# Designing a nanobody against nuclear receptor 2C2-associated protein

The target is nuclear receptor 2C2-associated protein: MTSVIKDASSIRVSSVLNRDVKQFGKKYMFDDDVETCWNSDSGLPQYVILDFTEPVHVNELRIKFQGGFVGKDCQVQASNGESEFTHVTDFYPEDINSLQVFKVNDFPKGSTKVKILFAGSTDFFGRITIYKLDLLGGVS

The starting binder is a nanobody (VHH) of 116 residues: QLQLVESGGGLVQAGGSLRLSCTASGSIYDMGWFRQGPGKEREFVAVIRWSDGSTYYVDSVKGRFTISRDNAKNTLYLQMNSLKSEDTAVYYCAAVSLSELFQTYWGKGTRVTVSS

The site consists mostly of target loops. It offers nonpolar side chains at L17, F24, F69, F124 and F125, a polar stretch at D41, S42 and G43, and further polar groups at N18, R19 and R127. Residues are numbered sequentially along each chain, not by an antibody scheme.

Every verdict on binding here, like every structure, is computed rather than measured. Each mutant is compared with the parent sequence, meaning the best design so far.

Mutant 1. What does D to Y at position 30 do to binding? Prediction: It impairs binding. In the binder's first hypervariable loop, CDR1, D30 hydrogen-bonds to target S42 and rests against F125, despite lying near the target's similarly charged D41. The mutant cannot be placed reliably, so its contacts are unknown, though tyrosine may be too bulky here.

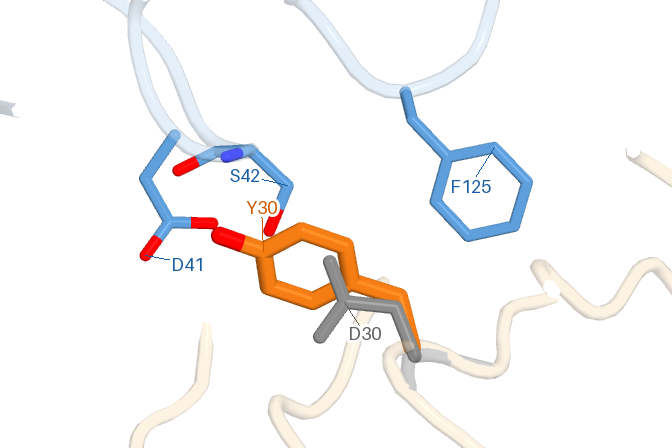
D to Y at position 30 is laid onto the parent's pose near target D41, S42 and F125, with the old side chain gray, the new one orange and target residues blue. Only one of the repeated predictions is pictured each time, with dashes for its possible hydrogen bonds; only those that persist from model to model count as bonds in the text.

Mutant 2. Does the mutant with V to L at position 47 outperform the parent sequence? Prediction: Yes, by a wide margin. On the strand entering CDR2, V47 touches target F125, while the longer leucine also reaches S42, which suggests a snugger fit. Binder S51 gains contacts with target N18 and D41, although binder R49 loses its salt bridge to D41. L47 is carried forward.

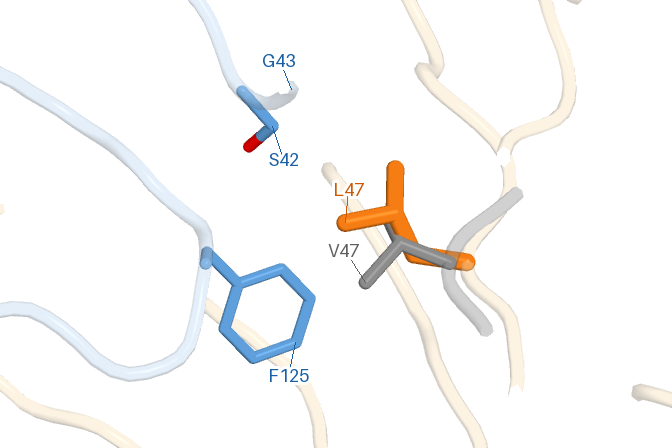
V to L at position 47 is shown with target S42, G43 and F125.

Mutant 3. Does G to D at position 32 bring about stronger binding? Prediction: No, binding weakens sharply. G32, on the strand after CDR1, only grazes target F125, and the mutant has no dependable placement. A charged group is probably costly so close to a nonpolar ring.

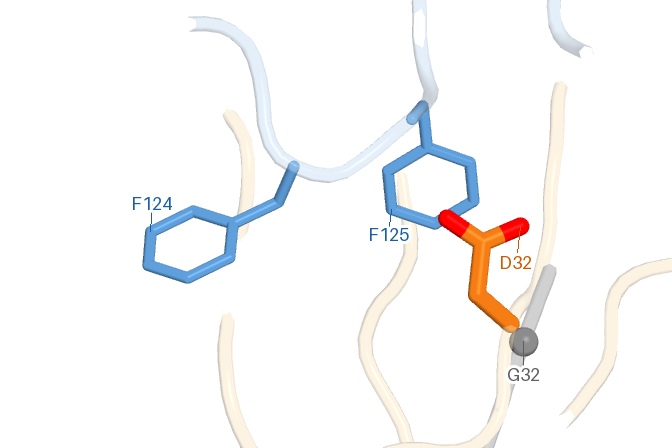
G to D at position 32 is laid onto the parent's pose near target F124 and F125.

Mutant 4. Is D to L at position 30 beneficial, detrimental or neutral? Prediction: Detrimental. Leucine keeps the contact with target F125 and removes the like-charge pairing with D41, but gives up the hydrogen bond to S42. The binder shifts, and its R49 regains the D41 salt bridge while losing a hydrogen bond to the S42 backbone. The bonds to S42 may matter more than the charge relief.

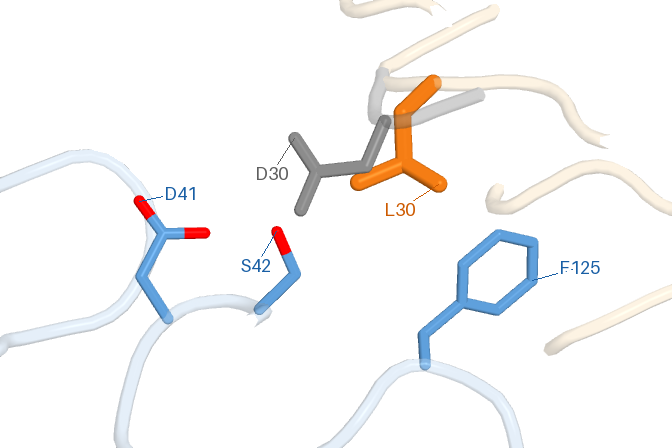
D to L at position 30 is shown with target D41, S42 and F125.

Mutant 5. Does G to N at position 32 damage the interface? Prediction: Yes, binding likely suffers badly. Glycine's light touch on target F125 gives way to a complex too uncertain to interpret. Asparagine is neutral, so charge alone cannot explain the trouble here; size or polarity may.

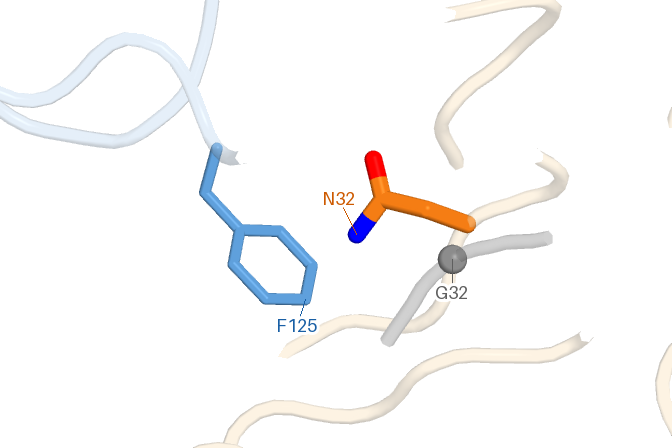
G to N at position 32 is shown with target F125.

Mutant 6. If we introduce D to G at position 30, should the binder improve? Prediction: No, expect a steep decline. No trustworthy arrangement emerges. Glycine has no side chain to reproduce aspartate's contacts with target S42 and F125, and it may also loosen the loop.

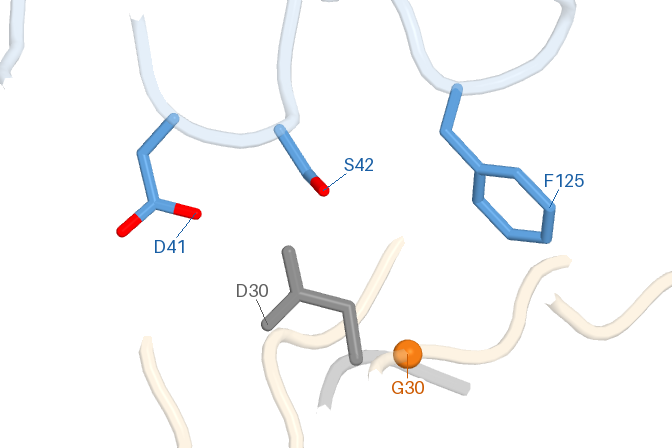
D to G at position 30 is shown with target D41, S42 and F125.

Mutant 7. How does S to D at position 51 affect binding? Prediction: It impairs binding. In CDR2, S51 touches target N18 and hydrogen-bonds to D41. Aspartate trades these for a salt bridge with target R19 and puts a negative charge near D41, while binder L101 loses target L17 and F24. The new bridge apparently cannot cover these costs.

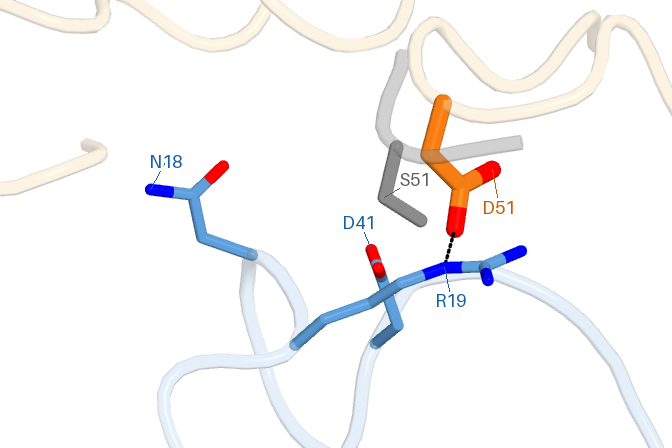
S to D at position 51 is shown with target N18, R19 and D41.

Mutant 8. Does the mutant with S to R at position 51 outperform the parent sequence? Prediction: No, they perform alike. Arginine hydrogen-bonds to the side chain and backbone of target N18 and lies against R19. However, it loses serine's bond to target D41 and shares R19's positive charge, so gains and losses plausibly cancel. S51 stays.

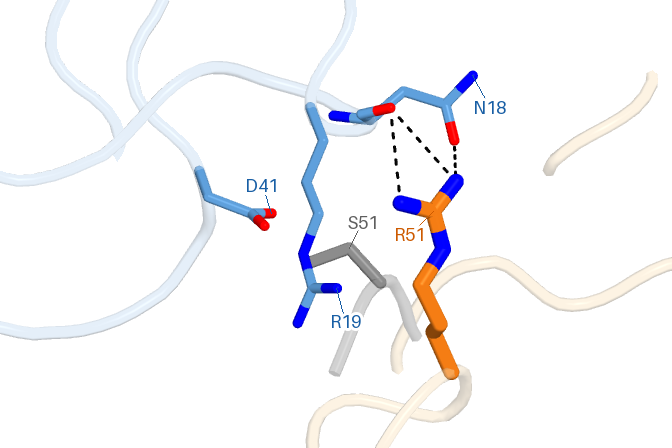
S to R at position 51 is shown with target N18, R19 and D41.

Mutant 9. Does M to T at position 31 produce stronger binding? Prediction: No, binding weakens. At the end of CDR1, either residue only brushes target F125, so direct contacts do not explain the result. The effect may be indirect, since binder Y29 loses its hydrogen bond to target D41 and binder L47 loses touch with S42.

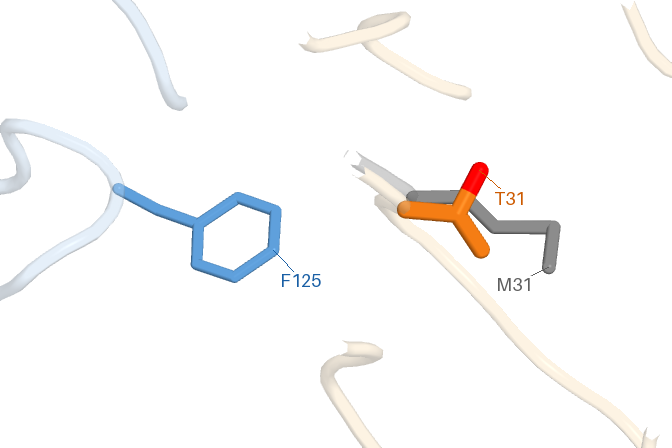
M to T at position 31 is shown with target F125.

Mutant 10. Which label fits S to Y at position 51: beneficial, detrimental or neutral? Prediction: Detrimental. Tyrosine leans on target R19 and hydrogen-bonds to it, but abandons serine's contacts with N18 and D41. Binder L101 also loses target L17, F24 and R127, which neighbouring F102 only partly takes over. Reaching R19 seems a poor exchange.

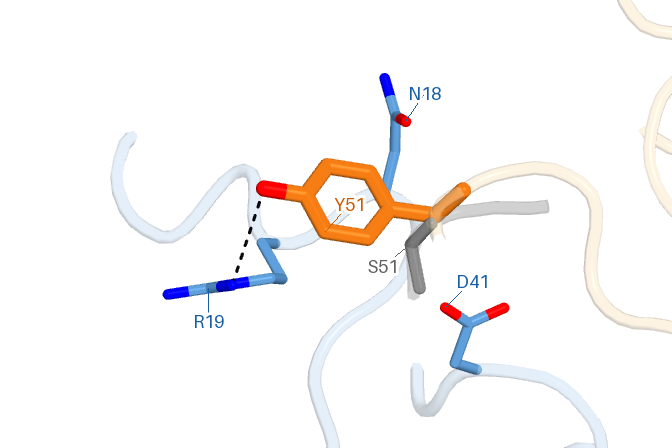
S to Y at position 51 is shown with target N18, R19 and D41.

Mutant 11. Does A to E at position 95 harm the interface? Prediction: Yes, binding likely suffers greatly. A95, at the base of CDR3, makes only marginal contact with target F125, and the mutant finds no convincing position on the target. A longer, charged side chain may disturb the packing beneath the loop.

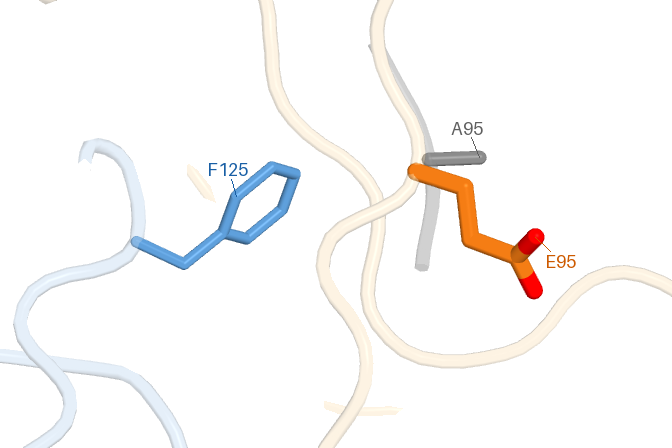
A to E at position 95 is laid onto the parent's pose near target F125.

Mutant 12. Should we expect T to R at position 104 to improve the binder? Prediction: No, expect no meaningful change. Late in CDR3, T104 rests on target F125. Arginine instead reaches F69 and F124 and forms a salt bridge with target D123. Binder D30 and L47 lose packing against target S42, which may offset the gain. T104 stays.

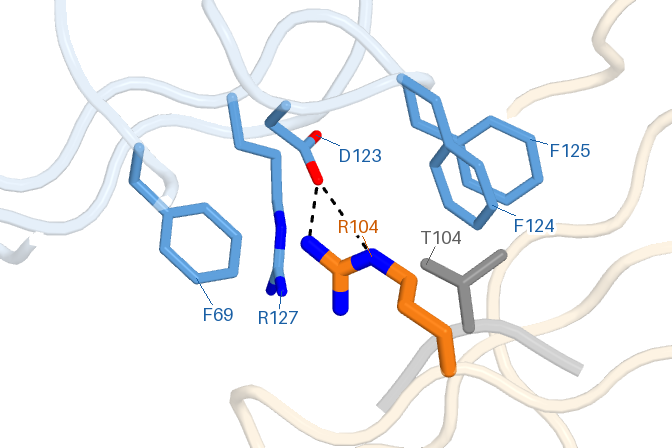
T to R at position 104 is shown with target F69, D123, F124, F125 and R127.

Mutant 13. What does R to G at position 49 do to binding? Prediction: It severely impairs binding. In CDR2, R49 lies against target D41 and hydrogen-bonds to the S42 backbone, whereas glycine makes no lasting contact. Binder Y29 also lets go of target L17 and N18, suggesting that the arginine supports more than its own contacts.

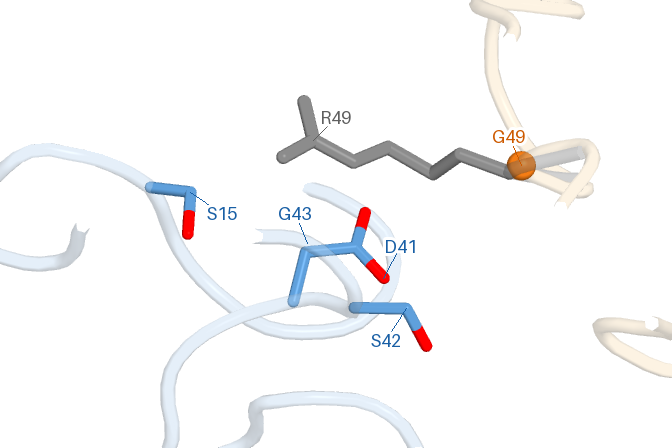
R to G at position 49 is shown with target S15, D41, S42 and G43.

Mutant 14. Does the mutant with D to R at position 30 outperform the parent sequence? Prediction: No, it falls far short. A positive charge near target D41 looks attractive, yet no reliable complex emerges. Arginine may be too long to fit where aspartate meets target S42 and F125.

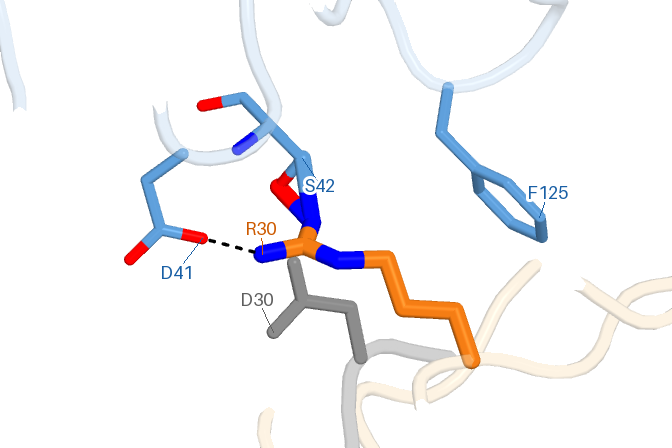
D to R at position 30 is shown with target D41, S42 and F125.

Mutant 15. Does G to A at position 32 strengthen binding? Prediction: No, binding matches the parent sequence. The added methyl turns a glancing contact with target F125 into a fuller one, but binder F34 loses that ring and binder Y56 loses target G43. A small nonpolar group seems tolerable where larger polar ones are not. G32 stays.

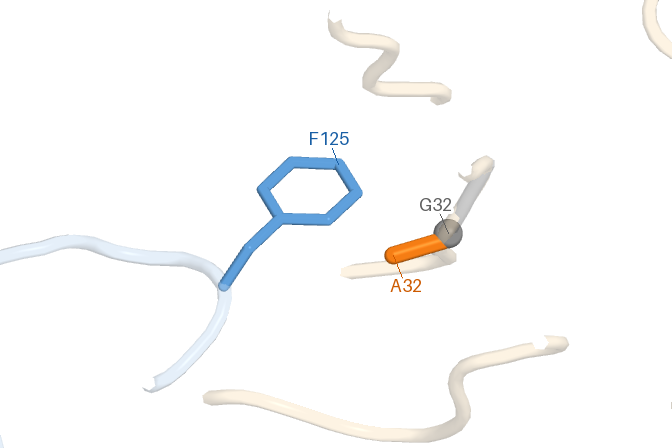
G to A at position 32 is shown with target F125.

Mutant 16. Is Y to F at position 56 beneficial, detrimental or neutral? Prediction: Beneficial. Just beyond the CDR2 loop, either ring sits against target G43. Binder Y29 swaps a hydrogen bond from target D41 to N18, and some packing on target S42 is lost. These contacts do not clearly explain the gain, though shedding the hydroxyl may make the ring easier to bury. F56 joins L47 in the parent sequence.

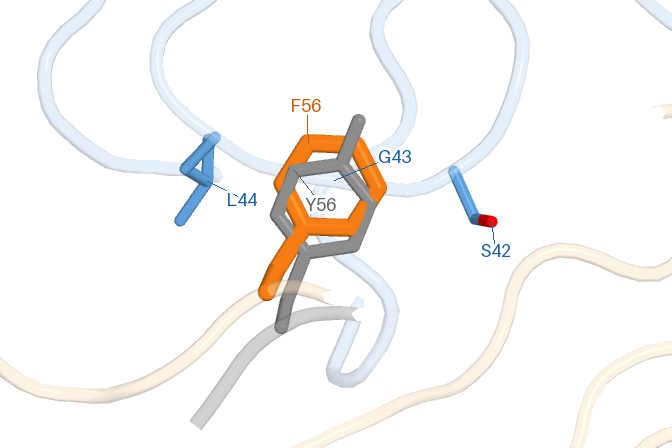
Y to F at position 56 is shown with target S42, G43 and L44.

Mutant 17. Does D to A at position 30 damage the interface? Prediction: Yes, binding likely suffers heavily. Alanine still touches target F125 and carries no charge to repel D41, but the hydrogen bond to S42 disappears. Binder Y29 regains contact with D41 without rescuing the mutant, which again points to the value of aspartate's short polar side chain.

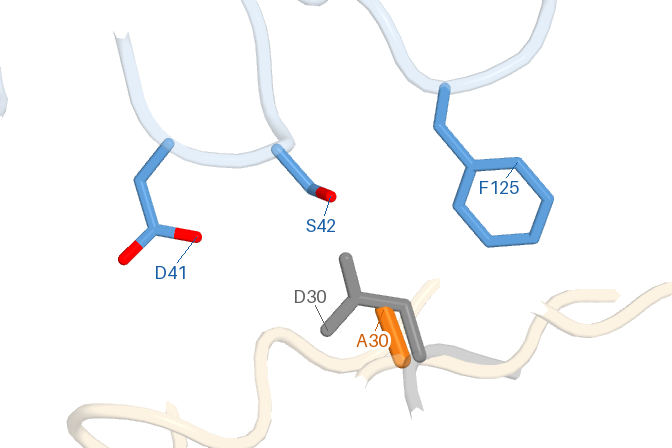
D to A at position 30 is shown with target D41, S42 and F125.

Mutant 18. If we introduce V to F at position 96, should the binder improve? Prediction: Yes, improvement is expected. Early in CDR3, V96 touches only target F125, while phenylalanine spans L17, F125 and R127. The broad ring probably fills space between these side chains. Binder L98 also gains target L17, and binder L47 recovers S42. F96 is carried forward.

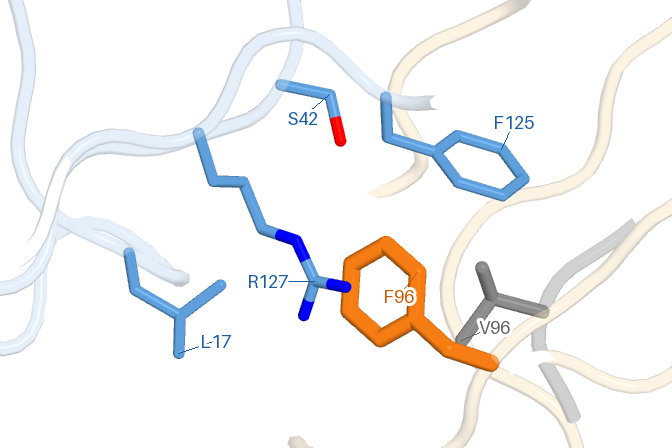
V to F at position 96 is shown with target L17, S42, F125 and R127.

The best design combines three replacements: V to L at position 47, Y to F at position 56 and V to F at position 96. Its interface is modelled with confidence, and it is predicted to bind far better than the start.

Its sequence is: QLQLVESGGGLVQAGGSLRLSCTASGSIYDMGWFRQGPGKEREFVALIRWSDGSTFYVDSVKGRFTISRDNAKNTLYLQMNSLKSEDTAVYYCAAFSLSELFQTYWGKGTRVTVSS

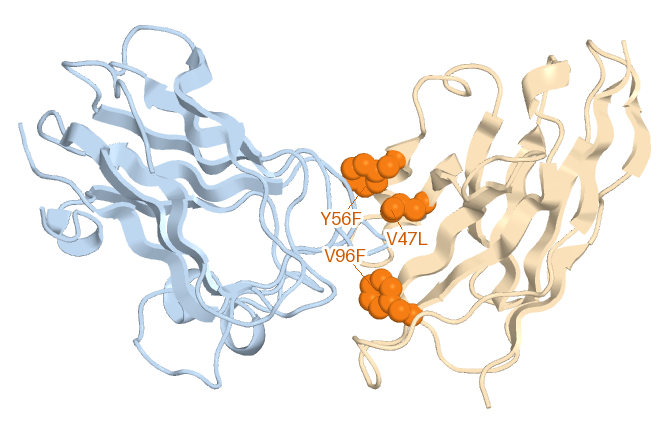
The whole final complex shows the target in pale blue and the binder in pale orange, with side chains that differ from the start as orange spheres.

What does this target want from a binder? The predictions favor nonpolar cover for its hydrophobic side chains. Binder L47, A94 and F96 surround target F125, with leucine and phenylalanine each preferred to a smaller valine, and phenylalanine at binder position 56 is preferred to tyrosine against target G43. In the model, binder F34 and W106 also meet target F124, L98 and L101 meet L17, and F102 meets F69, although no replacement tests these positions.

Along the target's polar stretch, the predictions favor keeping the hydrogen bonds from binder D30 and R49 to S42, and from binder S51 to D41. Every replacement tried for D30 fares worse, despite the like charge beside it. At position 51, arginine only matches serine, while aspartate and tyrosine fall behind.

The predictions also favor keeping binder M31, holding position 32 to glycine or alanine, and avoiding glutamate at position 95. They give little reason to chase salt bridges, since the new ones to target R19 and D123 from positions 51 and 104 bring no computed gain. What they reward is nonpolar packing that leaves the hydrogen bonds to target S42 in place.